Target, a YopX family protein from Prevotella sp. E13-27: MRKYKFRGQDVNGWHYGDLQHRKTVLLHRVGITIDNRGTTVFYTCNPDSIGIGTGIMDINARKASDTINEIFEGDILRMPDREFFHSEIIGLVVYFNGSFVIASDPDNIETCSKWNLYDAVHGEKAYVIGNIMENPELLRGYKQEQSKT

Starting design, a 73-residue minibinder: SELEREVLREIREGSAWHDQASSYLRKQGLSVRQALADPELLKKLAKNVYVSPEEARIIAEEMIRQGIAAAPQ

Modelled complex:
């Protein structure tokens, strides 16, 4: 059975594990549960930071690391220049119409340019350059106004 | 209170709030007692561990009761 992986961010950075929702009389919260040798820990996270793993690996990563990391919803990828293009293409990983895509302008998801994530990574050498929580400025015109609940 | 019981239950059930709160306060150079004494510091703590100010107060009070940091802040 395939297990899904989620991530969420808190003051200590990113946590990777299972998504869990918890509630008190005041707040519904979301976070990441990690099971370490029979001990379960729940990290309450910024709800805007939650993303699902895509199952697609960042095989073109520009980091000095031997570890190839999974691409998550909320990552920002760059597609390098091609022979006939004068500018790089940058977009946000989102789930749209049944697949993960790199979306150039997620605020206009229905009409913006979108590229299939797998094809971008394997065919166009796309690689992760950041994420929406830490690097929102990489998406030109993106509003940092998060959903207010 | 019901809220207090719920917060304490989540702590018992493995919530990392004590570690998250301690990490934030350490980065700010603040003790738990300083955060409890100043409503604005408590609000900032609450924001950075993604809970309400009321929940942050309960968490911080429990940290003191449990002696989470045995050494002085």
């Amino acid at each position: 059975m395939r297990k899904y992986k989620f991530r969420g961010q808190d003051v200590n950075g990113w946590h990777y594990g299972d998504l869990q929702h918890r509630k008190t009389v005041l707040l519904h919260r979301v976070g990441i549960t990690i099971d370490n040798r029979g001990t379960t820990v729940f990290y309450t996270c910024n709800p805007d930071s939650i993303g699902i793993g895509t199952g697609i690996m960042d095989i073109n990563a520009r980091k000095a690391s031997d570890t190839i990391n999974e691409i998550f919803e909320g990552d920002i990828l760059r597609m390098p220049d091609r022979e006939f293009f004068h500018s790089e293409i940058i977009g946000l990983v989102v789930y749209f119409n049944g697949s993960f895509v790199i979306a150039s302008d997620p605020d206009n998801i229905e009409t913006c340019s979108k590229w299939n994530l797998y094809d971008a990574v394997h065919g166009e050498k796309a690689y992760v350059i950041g994420n929406i929580m830490e690097n929102p400025e990489l998406l030109r015109g993106y509003k940092q106004e998060q959903s207010k609940t | 209170s019901e809220l207090e019981r719920e917060v304490l239950r989540e702590i018992r059930e493995g919530s990392a709030w004590h570690d998250q709160a301690s990490s934030y306060l350490r980065k700010q150079g603040l003790s738990v007692r300083q955060a409890l004494a100043d409503p604005e510091l408590l609000k900032k703590l609450a924001k950075n561990v993604y809970v309400s100010p009321e929940e942050a107060r309960i968490i911080a009070e429990e940290m003191i009761r449990q002696g989470i940091a045995a050494a002085p802040q």

The site centred on the target strand from T40 to T44, flanked by D10, V11 and N12 on one side and by R22, the T24 to L27 loop and R29 on the other. The binder met it mainly through its first two helices and the loop joining them. All structures and outcomes below were model-based predictions, untested by experiment.

## Round 1: W17Q

Binder W17, in helix 2, lay against target R29 and hydrogen-bonded to T44. Per the model, W17Q probably impaired recognition of the target. Glutamine only grazed both residues, suggesting that a smaller polar side chain was a poor replacement for the ring's nonpolar surface. The starting design remained the current lead.

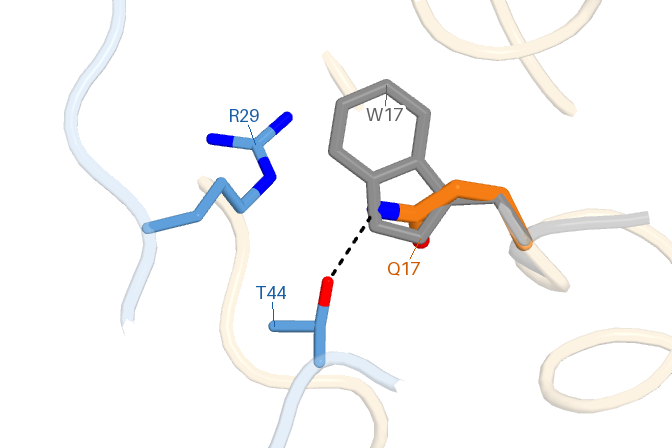
W17Q beside target R29 and T44, with the old side chain gray, the new one orange and target residues blue. Throughout, dashed lines are the polar contacts of just the one model drawn; the text goes by what most predictions agree on, which may be fewer bonds.

## Round 2: A69P

Binder A69 sat in a loop near the C-terminus, without lasting target contact. The likely effect of A69P was that predicted binding got neither stronger nor weaker. Proline also stayed clear of the target, and although binder E10 gained a salt bridge to target R22, the substitution was not kept.

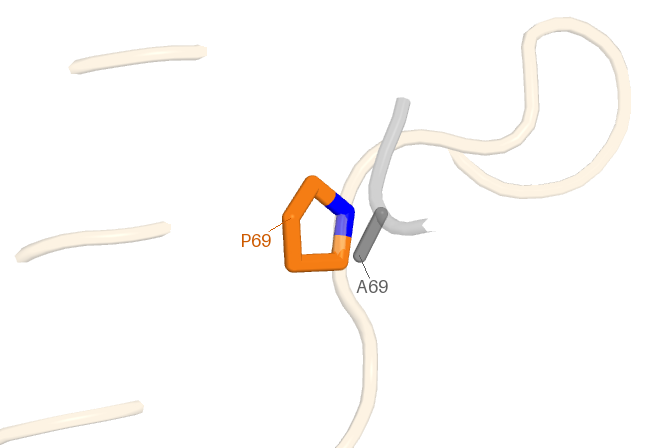
A69P, with no target residue near enough to draw.

## Round 3: E13Y

Binder E13, in helix 1, hydrogen-bonded through its backbone to target R22. With E13Y introduced, the computed verdict for binding was impairment. Tyrosine only brushed target R22, which formed a salt bridge with binder E10. Removing an acid near that arginine may have been unfavorable.

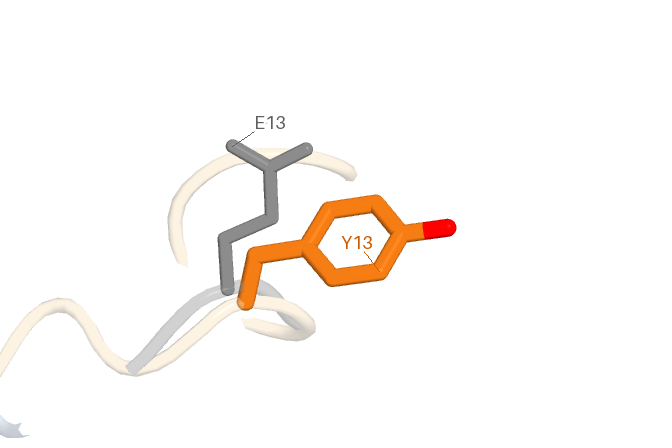
E13Y, with no target residue within drawing range.

## Round 4: S52P

Binder loop residue S52 lightly touched target L26 and L27. Per the model, S52P probably weakened recognition. Proline settled against target L27, so the contacts did not explain the decline; its ring may have constrained the loop unfavorably.

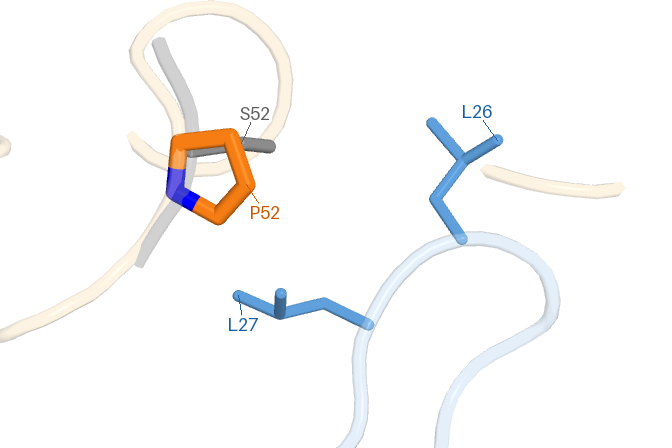
S52P beside target L26 and L27.

## Round 5: D19E

Binder D19, in helix 2, just reached target N12. The likely effect of D19E was stronger predicted binding. Glutamate skimmed target N12 and Y43, and neighbouring binder Q20 now rested against Y43. The extra methylene preserved the charge and may have helped this part of the helix fit the target strand. The variant became the current lead.

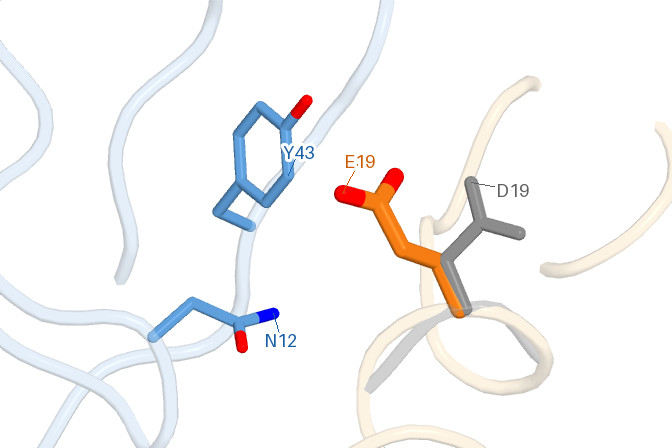
D19E beside target N12 and Y43.

## Round 6: L3E+E13Y+S15G

In binder helix 1, L3 lay against target T24, V25 and L26, and the E13 backbone bonded to target R22. Binder loop residue S15 grazed target R22 and F42. With L3E+E13Y+S15G introduced, the modelled verdict for binding was severe impairment. The binder could not be placed reliably. E13Y had already hurt alone, and a charge beside nonpolar residues or a looser loop could have added to the cost.

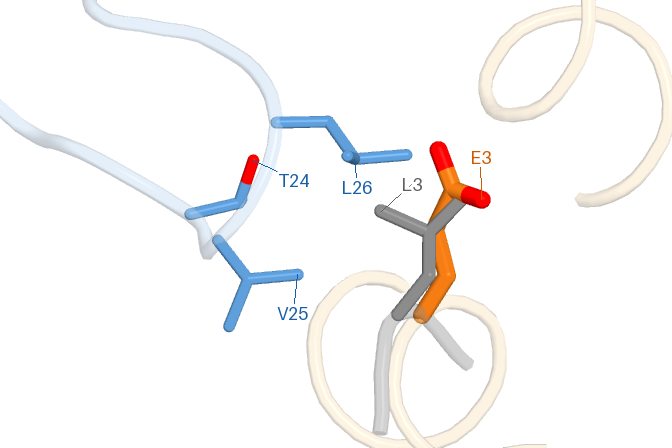
L3E beside target T24, V25 and L26.

## Round 7: E2S

Binder E2, at the start of helix 1, leaned on target V25. Per the model, E2S probably left recognition intact. Serine made no persistent contact, which suggested that this peripheral packing contributed little. The current lead kept E2.

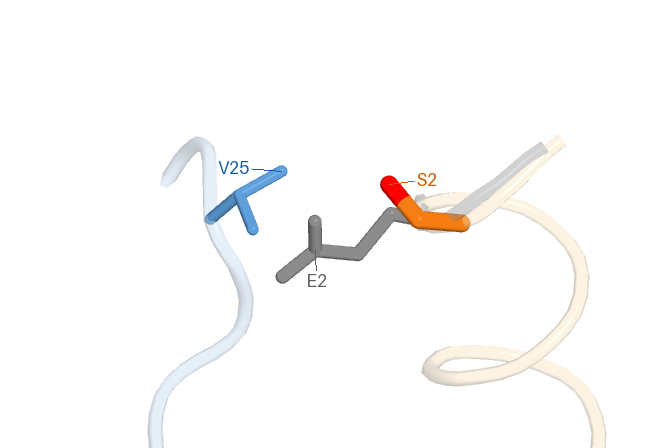
E2S beside target V25.

## Round 8: Y24M

Binder Y24, in helix 2, covered target V11. The likely effect of Y24M was that predicted binding got much weaker. Methionine scarcely reached the valine, and binder L3 lost its packing against target T24. A broad, rigid ring apparently suited this nonpolar spot better than a flexible chain did.

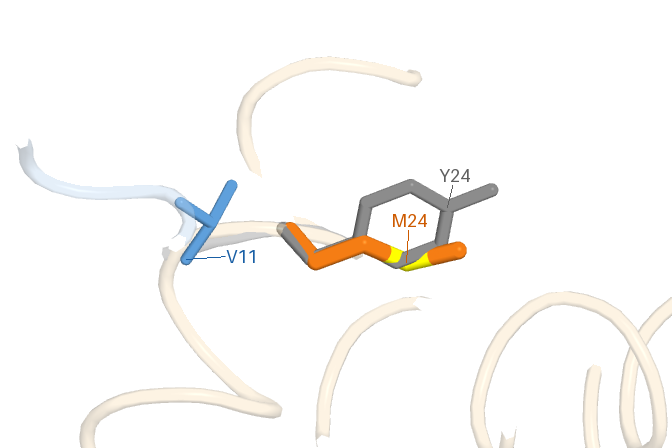
Y24M beside target V11.

## Round 9: W17L

Binder W17 still rested on target R29 and hydrogen-bonded to T44. With W17L introduced, the predicted verdict for binding was improvement, and it joined D19E in the current lead.

Leucine touched both residues only lightly, while binder E10 gained packing against target R29. Binder E2 shifted from target V25 to L26, and binder L3 left target T24 and V25. Glutamine had made similarly faint contacts here and fared worse, so smaller size alone was no explanation. A compact side chain that was also nonpolar seemed to fit best.

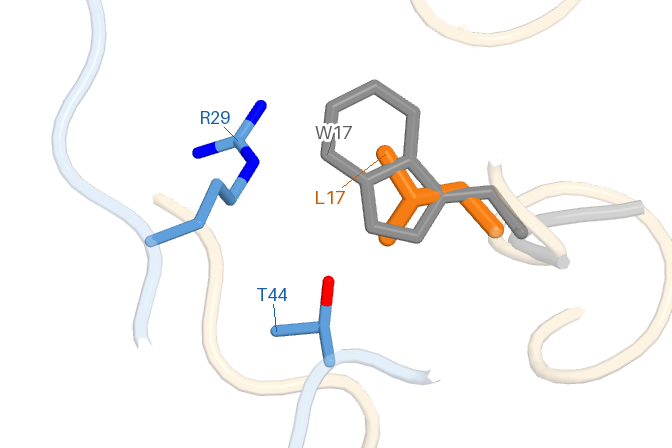
W17L beside target R29 and T44.

## Round 10: E55W

Binder E55, in helix 5, formed a salt bridge with target R29. The expected effect of E55W was weaker binding. Tryptophan spread over target T24, L27 and R29, but the salt bridge vanished, and binder E10 lost its packing against that arginine. The added contacts, here and elsewhere, apparently could not make up for the lost charge pairing.

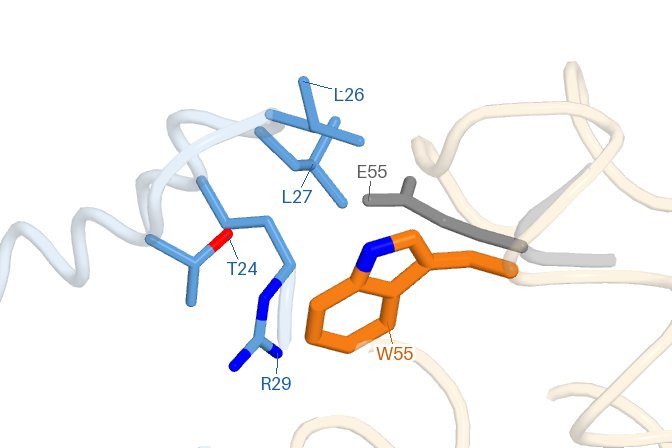
E55W beside target T24, L26, L27 and R29.

## Round 11: E10M

Binder E10, in helix 1, lay along target R29 and formed a salt bridge with it. With E10M introduced, the computed verdict for binding was a large impairment. Methionine pressed against target R22 and R29 but could balance neither charge. As at binder position 55, an acid seemed to be worth more than additional packing.

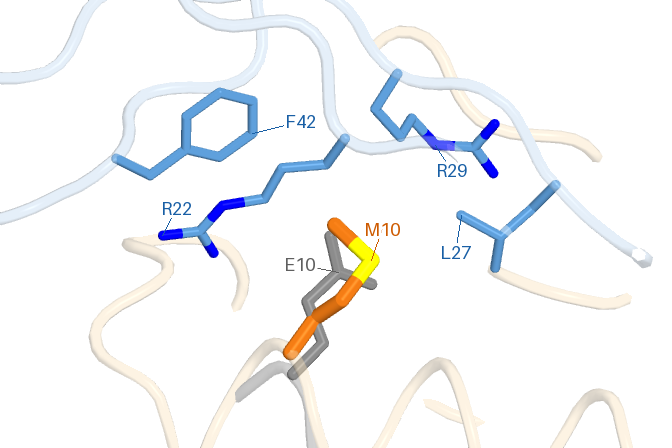
E10M beside target R22, L27, R29 and F42.

## Round 12: G14R+Q20S+E55D

Binder loop residue G14 shared a backbone hydrogen bond with target F42. Binder Q20 bonded to target D10 and the T44 backbone while resting on D10 and Y43, and binder E55 paired with target R29. Per the model, G14R+Q20S+E55D probably impaired recognition severely. No dependable arrangement of the complex emerged. Arginine may have crowded the strand, and serine was probably too short for glutamine's bonds, but the effects could not be separated.

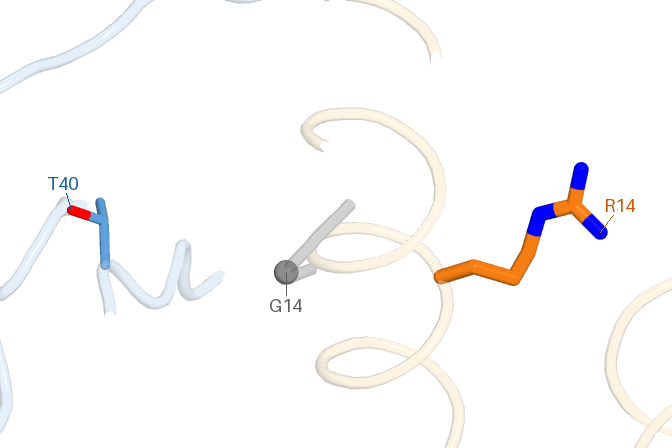
G14R near target T40, with the variant laid onto the earlier design's pose.

## Round 13: H18P+E55D+A69K

Binder H18, in helix 2, and A69 had no lasting target contacts, while binder E55 held its salt bridge to target R29. The likely effect of H18P+E55D+A69K was that predicted binding got stronger, and all three entered the current lead.

Aspartate kept the salt bridge, and neither proline nor lysine engaged the target. Binder L17 now nestled against target T44, and binder V51 against target R29. A shorter acid might have drawn the surfaces together, or proline might have steadied the start of helix 2, but no single substitution could be credited.

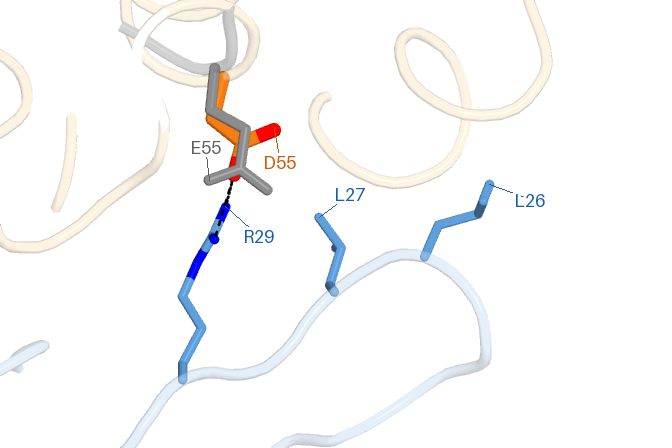
E55D beside target L26, L27 and R29.

## Round 14: Q20Y

Binder Q20, in helix 2, hydrogen-bonded to target D10 and the T44 backbone and lay against Y43. With Q20Y introduced, the modelled verdict for binding was severe impairment. The binder's position became uncertain. A bulky ring probably could not fit where the slender amide had linked two parts of the target.

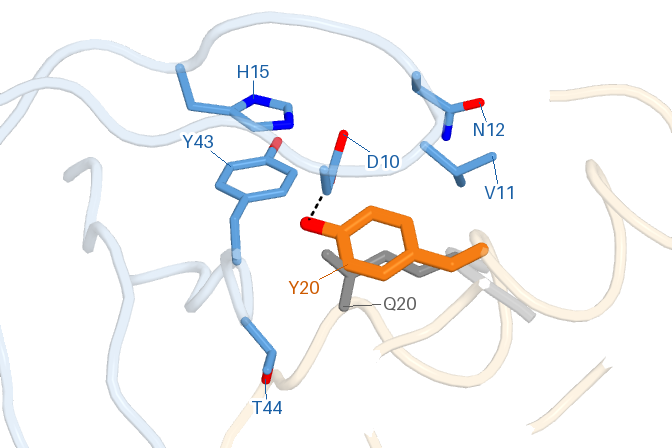
Q20Y among target D10, V11, N12, H15, Y43 and T44.

## Round 15: V7L

Binder V7, in helix 1, made glancing contact with target L27 and R29. Per the model, V7L probably weakened recognition greatly. Leucine brushed only R29. Binder L3 and E10 gained contacts with target V25 and R22, respectively, but binder E6 lost its hydrogen bond to target T24, and binder E2 and E6 both left target L26. The larger side chain may have nudged helix 1 out of position.

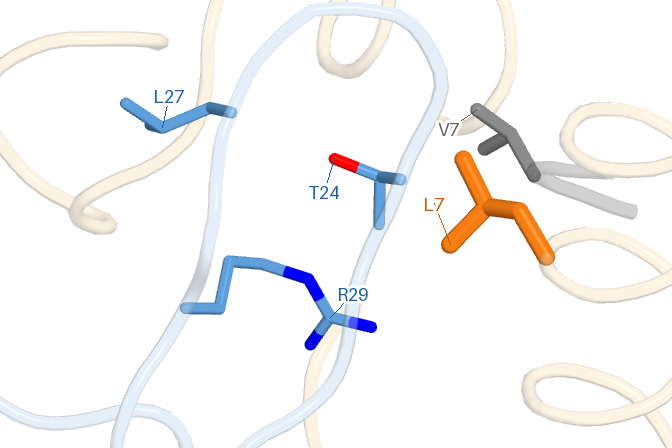
V7L beside target T24, L27 and R29.

## Round 16: E10P+G14A+K27G

Binder E10 paired with target R29, and binder G14 bonded to the target F42 backbone. Binder K27, in helix 2, lay on target V11 and bonded to its backbone. Per the model, E10P+G14A+K27G probably caused a large loss of recognition. No trustworthy placement was obtained. The set removed two interacting side chains, put proline inside a helix and restricted the loop, any of which could have contributed.

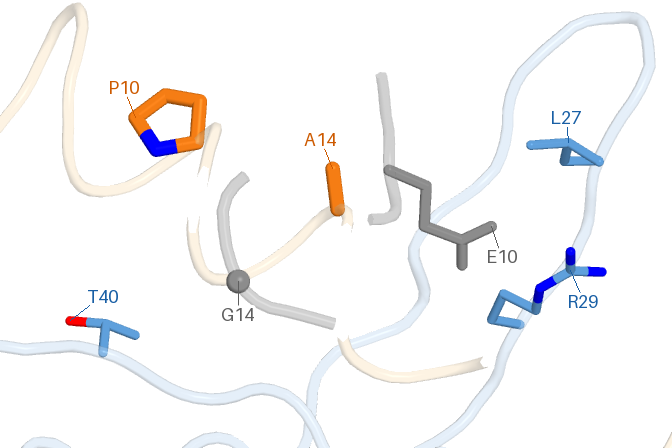
G14A and E10P near target L27, R29 and T40, with the variant laid onto the earlier design's pose.

## Round 17: E13L

In the current lead, binder E13 had no persistent target contact. The likely effect of E13L was weaker predicted binding, and it was not kept. Leucine just grazed target T40, which did not explain the result. Since tyrosine had also hurt here, glutamate's charge or polarity may have mattered without a fixed partner.

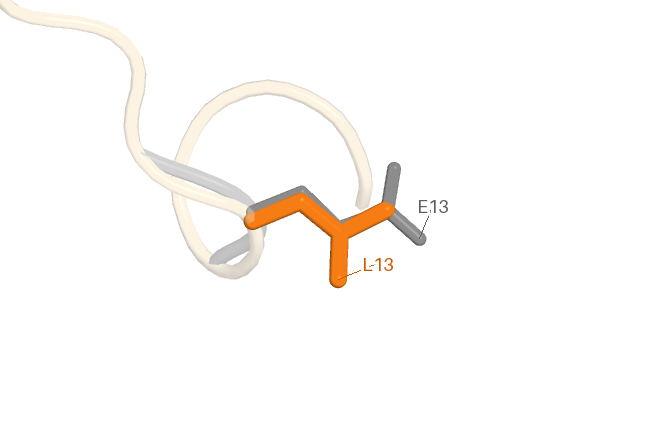
E13L, with no target residue close enough to show.

## Final design

The best design came from round 13 and carried W17L+H18P+D19E+E55D+A69K. It was predicted to be far better than the start, with a confidently modelled interface.

Final sequence: SELEREVLREIREGSALPEQASSYLRKQGLSVRQALADPELLKKLAKNVYVSPEDARIIAEEMIRQGIKAAPQ

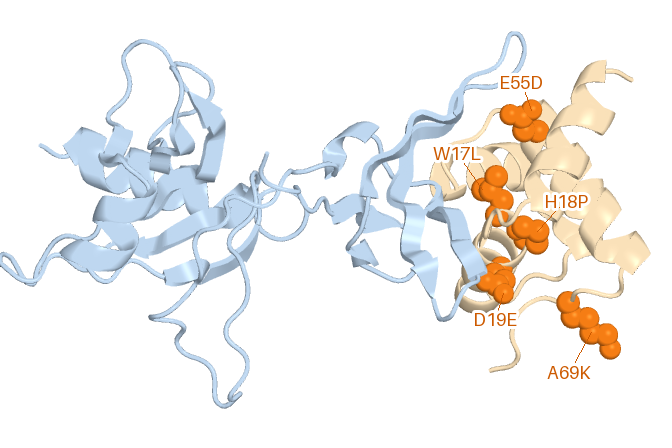
The final complex, with the target pale blue, the binder pale orange and side chains that differ from the start as orange spheres.

The predictions favored a binder whose G14 and A16 backbones paired with target F42, and whose Q20 amide linked target D10 to the T44 backbone. On one flank, they favored acids at binder positions 10 and 55 around target R29, with binder E6 bonded to target T24. On the other, they favored aromatic binder Y24 over target V11, with binder S23 and K27 bonding to the same target loop. Compact, nonpolar leucine did best at binder position 17, and glutamate beat aspartate at 19. Binder Y50 and V51 added packing but were never varied.

The predictions disfavored trading either salt bridge for hydrophobic bulk, enlarging binder V7 or Q20, putting proline at 52, and replacing E13 with tyrosine or leucine. Substitutions at binder G14 occurred only in combinations that fared far worse, so glycine remained the cautious choice. Serine at binder position 2 and proline at 69 were tolerated.